# Minibinder substitutions against a DUF507 protein

The target is a DUF507 domain-containing protein from unclassified Deltaproteobacteria.

Target sequence: MRLSDERITFLSGHIVKSLVMEKLIETDSESFLAQDIKKMIVFFLKHEETVDQKVRDKIASIKRGIPEHSREWDVLYEQYYNEEMRKLK

Starting minibinder: SVRRRARELAEPILERLDDRARRGLGVRLSGSPEEYYIGIEEAAEAVEAVLRSRPPGMTPEEAVRRVLRSRRGSPRVAAAVILALIALFLLFPD

Predicted structure:
């Protein structure tokens, strides 16, 4: 299930508020930081969706046909997912 | 797994905060990035424990309070627990 923009906005503000309240960070503007964190979360979720699809397509291209939900499928998914996520760092 | 998801959601946020702090872009951290990283592993374990034992109808806010109440420690652990619990909040359906 996708998270709504409202839930992501609330969570971003809550993260900053909690970090400041616990004196773990200091910031010139809690609202600027919360908006920045929101952009990070949105970007990560979209990126994760893109990687998921690329990995699924890659496994589906294997001619011997690997059933989704098989143990082999899960192993390949994990391996390819980690490889794809590493490329963007 | 829940542990990996919590780590993958929390790490980019911490990396962004560290980068902004290093560049002097209006953020200061009280601990080192390594301290936050160690806390992420503990937070991931706490998230798994809450998911394993949650009563029916528990809201994400209640789950966050339960983990925070049980995890008192250094600022770095609290920061990572807060981030991981907020990542858990993202994983709960409405």
């Amino acid at each position: 299930m996708r998270l709504s923009d409202e839930r992501i906005t609330f969570l971003s503000g809550h993260i900053v508020k909690s970090l400041v309240m616990e004196k773990l960070i200091e910031t010139d503007s809690e609202s600027f930081l919360a908006q920045d964190i929101k952009k990070m979360i949105v970007f990560f979720l979209k990126h994760e969706e893109t990687v998921d699809q690329k990995v699924r397509d890659k496994i589906a291209s294997i001619k011997r046909g690997i059933p989704e939900h098989s143990r082999e499928w899960d192993v390949l998914y994990e391996q390819y997912y980690n490889e794809e996520m590493r490329k963007l760092k | 797994s829940v542990r990996r998801r919590a780590r993958e959601l929390a790490e980019p946020i911490l990396e962004r905060l560290d980068d902004r702090a290093r560049r002097g872009l209006g953020v200061r951290l009280s601990g080192s990035p390594e301290e936050y990283y160690i806390g992420i592993e503990e937070a991931a374990e706490a998230v798994e424990a809450v998911l394993r034992s949650r009563p029916p109808g528990m809201t994400p806010e209640e789950a966050v309070r339960r983990v925070l109440r049980s995890r008192r420690g250094s600022p770095r652990v609290a920061a990572a627990v807060i981030l991981a619990l907020i990542a858990l909040f993202l994983l709960f359906p409405d």

All structures and binding effects described here come from computation, not from experiment.

## Helix 1 around target F44

In round 1, P12Q was predicted to strengthen binding. The proline in binder helix 1 had only grazed target M40, whereas glutamine lay against both M40 and F44. Its longer reach probably helped, as may the return of a backbone NH to the helix. P12Q entered the baseline, the design on which subsequent substitutions were made.

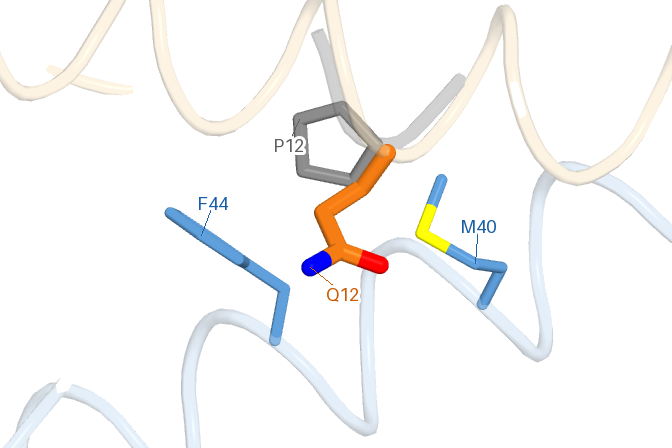
P12Q with target M40 and F44; in close-ups, the old side chain is gray, the new one orange and target residues blue. Here and below, any dashes link polar atoms that lie close in one sampled model; the text follows the consensus of the predictions, so the two can differ.

Round 2 tried E8K, which was predicted to be beneficial. Lysine kept the glutamate's contact with target F44 and also reached M85, plausibly because its longer hydrocarbon stem suited these nonpolar neighbors. It was carried forward.

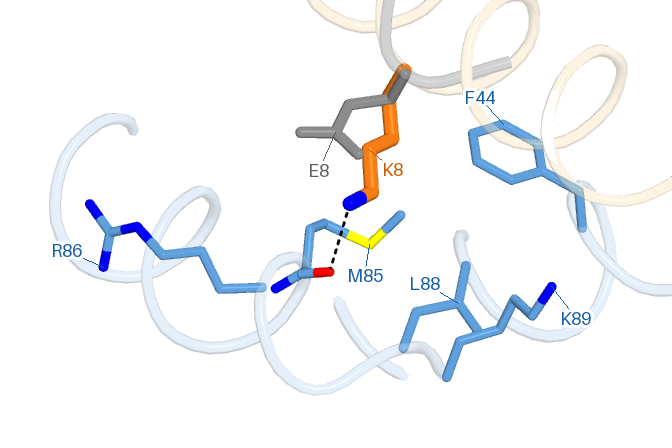
E8K with target F44, M85, R86, L88 and K89.

Q12P+E15D+Y36L, in round 3, gave a poorer predicted binder. Position 12 lost contact with target L88, the shorter aspartate dropped the salt bridge to target K89, and leucine could not replace tyrosine's hydrogen bond to the target L24 backbone. Undoing round 1 probably contributed, though the effects were not separated. The baseline stayed.

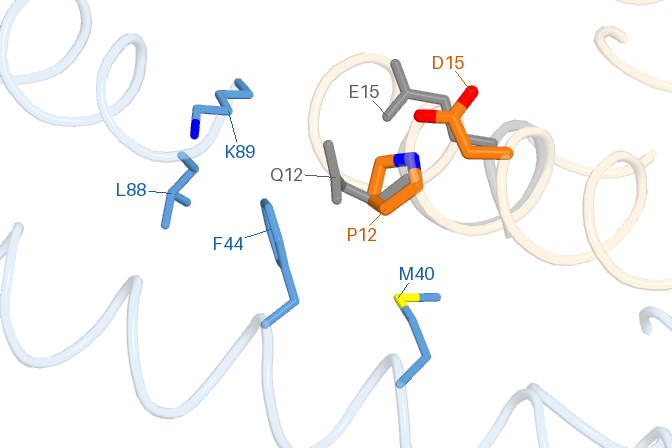
Q12P and E15D with target M40, F44, L88 and K89.

## Helix 4 and the loop beside target L24

Round 4's E15Q+A78Q+D94R was predicted to weaken binding and was dropped. Binder Q78 added target L19 to its L24 contact, but the other substitutions removed salt bridges to target K89 and R7. Binder R94 made a backbone hydrogen bond to R7 instead, while placing like charges together. The lost charge pairing may have outweighed the extra contact.

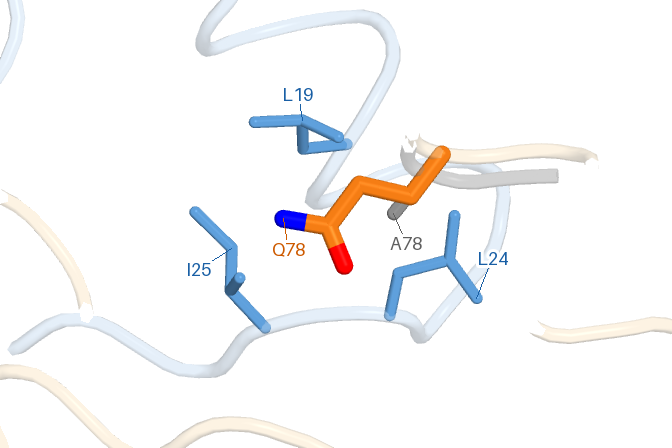
A78Q with target L19, L24 and I25.

In round 5, I86V was predicted to be deleterious and was not kept. Valine contacted target L11 and I15, which isoleucine had only brushed, while binder F89 lost touch with target F10. These shifts do not clearly explain the result.

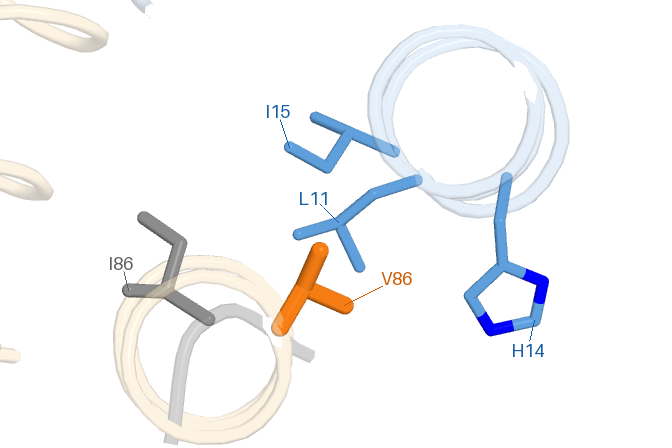
I86V with target L11, H14 and I15.

L9K+E15Y+S30V made a far poorer predicted binder in round 6 and was discarded. The complex could not be modelled reliably, so only the old contacts offer clues. Binder L9 had rested against target M40, I41 and F44, a greasy patch likely to resist a charge. Binder E15 had paired with target K89, and binder S30 had hydrogen-bonded to the target L24 backbone.

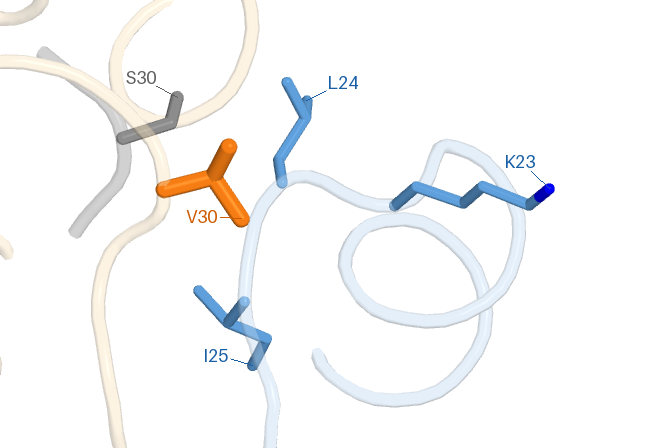
S30V with target K23, L24 and I25.

Round 7 brought S30P+V77R+L85E, predicted to strengthen binding. Binder R77 formed a salt bridge with target E22 while still touching L24. Binder E85 hydrogen-bonded to target H14 and retained the leucine's contacts with H14 and I15. Binder P30 stayed against target L24, although the hydrogen bonds from binder positions 30 and 36 disappeared. Elsewhere, binder F89 gained target I8 and L45 and lost F10.

Adding polar partners while preserving nonpolar contact may explain the gain, but no single substitution can take credit. All three joined the baseline.

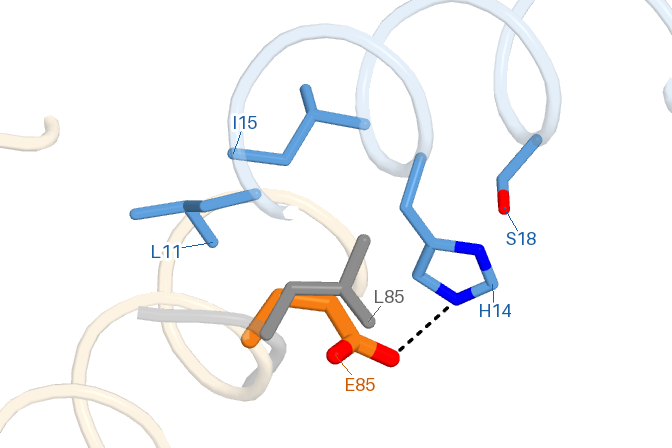
L85E with target L11, H14, I15 and S18.

## The helix faces toward target I41, L19 and L11

In round 8, I13D+E15W+V81Y was predicted to be strongly deleterious, yielded no trustworthy binding geometry and was set aside. Binder I13 had sat among target I37, M40 and I41, where burying aspartate would probably be costly. Bulky rings also replaced binder E15, by then only loosely near target K89, and binder V81, which touched target L19.

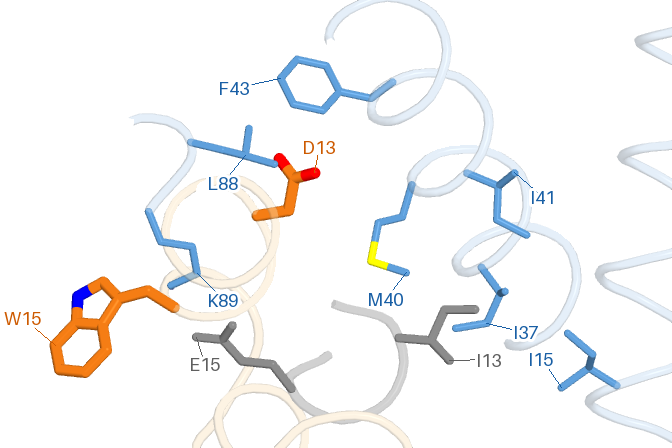
I13D and E15W laid onto the earlier design's pose, with target I15, I37, M40, I41 and K89.

For round 9's V81I+E85M+F89Y, binding was predicted to weaken sharply, and the baseline stood. The binder's placement was too uncertain to assign new contacts. Methionine could not be expected to reproduce binder E85's hydrogen bond to target H14, while the other substitutions added bulk beside target L19 and L11.

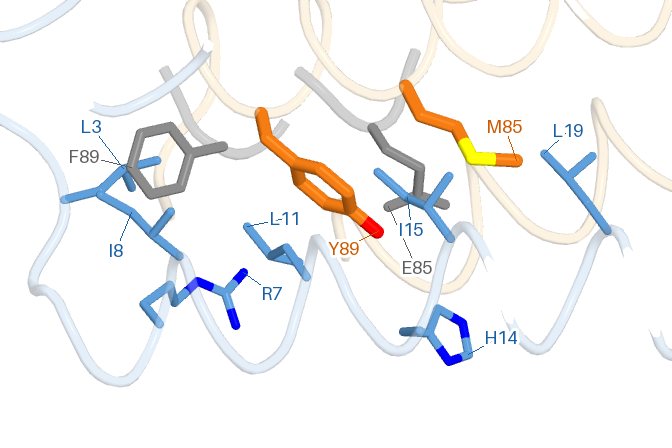
F89Y and E85M with target R7, I8, L11, H14, I15 and L19.

F89Y alone, in round 10, was predicted to be neutral. Tyrosine preserved the ring's contacts with target R7, I8, L11 and L45, along with the backbone hydrogen bond to R7. Round 9's loss therefore probably involved V81I, E85M or an interplay among the substitutions. The baseline kept phenylalanine.

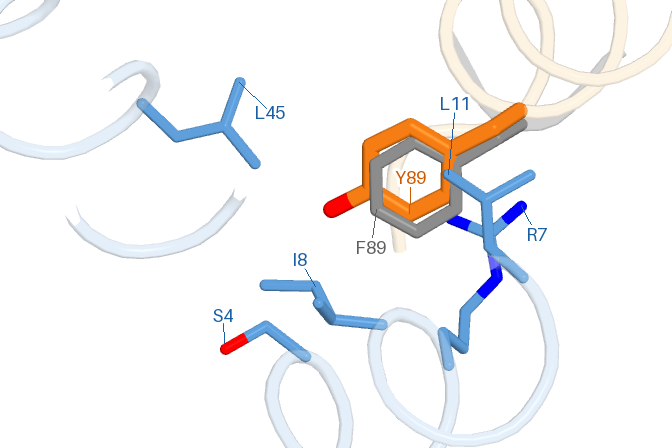
F89Y with target S4, R7, I8, L11 and L45.

## Around target D36, L33 and E26, and along both helices

Round 11 tested R20A and left predicted binding about unchanged. Alanine gave up a contact with target F32 and a salt bridge to target D36. Binder R16 also paired with D36, which may have made R20 dispensable. R20A was not adopted.

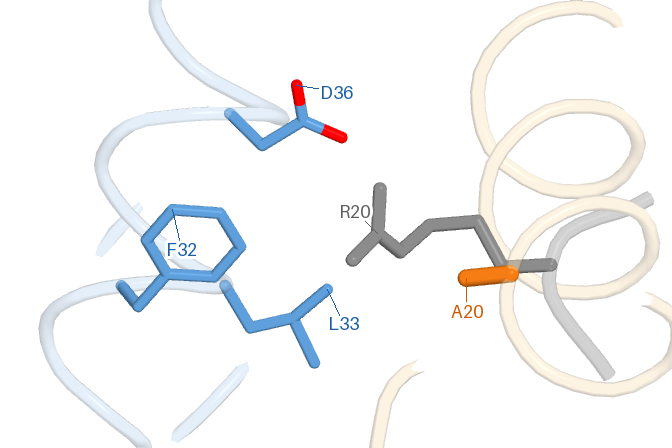
R20A with target F32, L33 and D36.

With I86M, round 12 produced a poorer predicted binder. Like valine earlier, methionine engaged target L11 and I15 more steadily than isoleucine did, so the contacts again fail to explain the outcome. Since both a smaller and a longer residue fared worse, isoleucine's shape may matter, perhaps within the binder's own core. I86 remained.

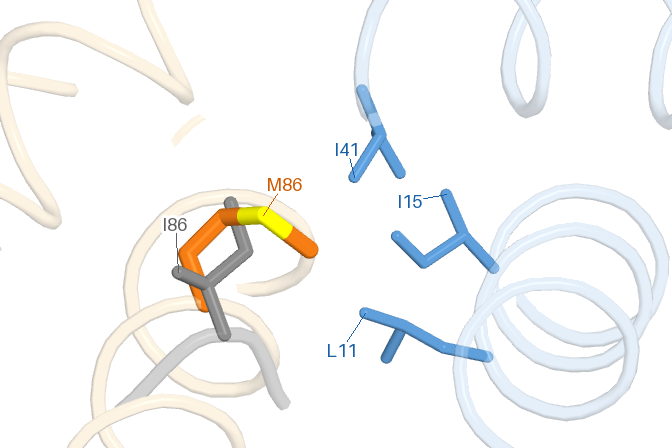
I86M with target L11, I15 and I41.

Q12V+L17R+A78M was predicted in round 13 to weaken binding greatly and was left behind. No dependable arrangement emerged. Valine shortened a side chain that had spanned target M40, F44 and K89, arginine put charge where binder L17 had met target L33, and methionine added bulk beside target L24. Any of these could have contributed.

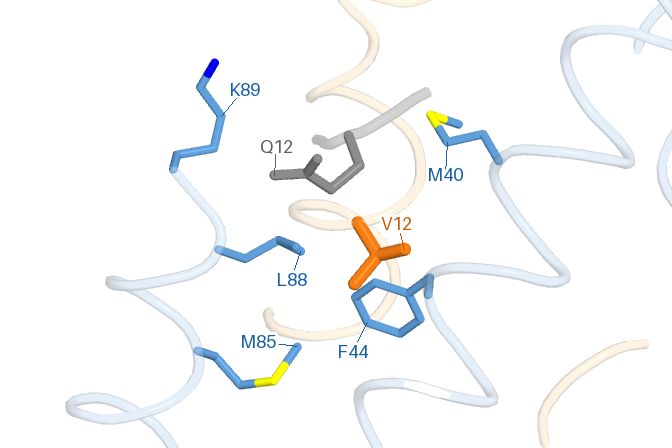
Q12V laid onto the earlier design's pose, with target M40, F44 and K89.

In round 14, K8Y+A78E+P93Q gave a much poorer predicted binder and was not retained. Binder Y8 added target Y81 to its F44 and M85 contacts, binder E78 still touched target L24, and binder Q93 lay more firmly against target R7. However, contacts from binder R4, Q12 and E85 to target E78, F44 and I15, respectively, faded. These modest shifts do not account for so large a drop.

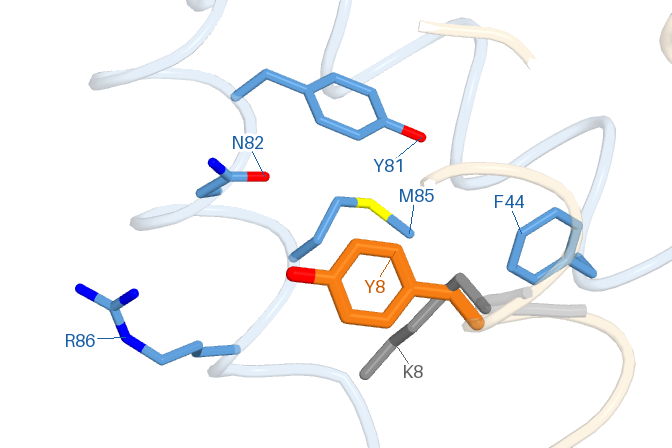
K8Y with target F44, Y81 and M85.

R28M, in round 15, was predicted to be neutral. Methionine still lay along target E26 and kept the backbone-to-backbone hydrogen bond, suggesting that this loop position relied more on its main chain than on charge. The baseline kept arginine.

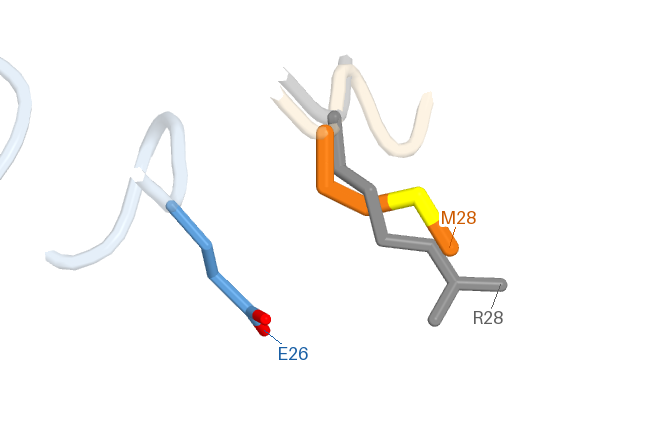
R28M with target E26.

Round 16's Q12R+L17E+F89M was predicted to be highly deleterious and was dropped, with no credible docked structure. It placed a positive charge near target K89, put an acid against target L33, and removed the binder ring that met target I8, L11 and L45. Both variants that charged binder position 17 fared badly, but neither isolated that change.

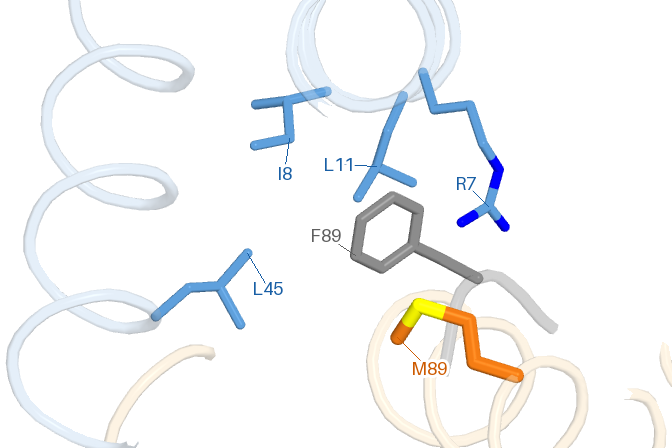
F89M laid onto the earlier design's pose, with target R7, I8, L11 and L45.

## The whole interface

The best design came from round 7 and carried E8K+P12Q+S30P+V77R+L85E. It was a far better predicted binder than the start, with a confidently modelled interface.

Final sequence: SVRRRARKLAEQILERLDDRARRGLGVRLPGSPEEYYIGIEEAAEAVEAVLRSRPPGMTPEEAVRRVLRSRRGSPRRAAAVILAEIALFLLFPD

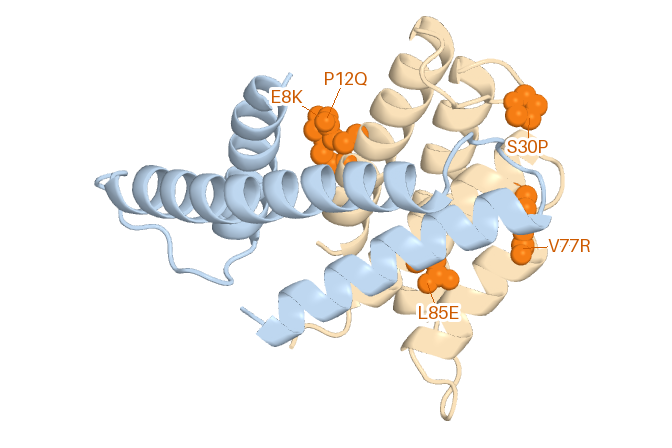
The final complex, with the target pale blue, the binder pale orange and side chains differing from the start as orange spheres.

On binder helix 1, the predictions favor hydrophobic L9, I13 and L17 against target L33, I37, M40, I41 and F44, flanked by the long polar side chains of K8 and Q12. On helix 4, they favor isoleucine at 86 and accept phenylalanine or tyrosine at 89, near target L11.

Around these patches, the favored design paired binder R4, R5, R16, R77 and D94 with target E78, E48, D36, E22 and R7, respectively, and binder E85 with target H14. Binder G26 and R28 gripped the target's E26–D28 loop through backbone hydrogen bonds, while the arginine side chains at 20 and 28 were individually replaceable.

The predictions argue against proline at binder position 12 and valine or methionine at 86. They also suggest avoiding charge at binder positions 9, 13 and 17, although that evidence came only from combined substitutions.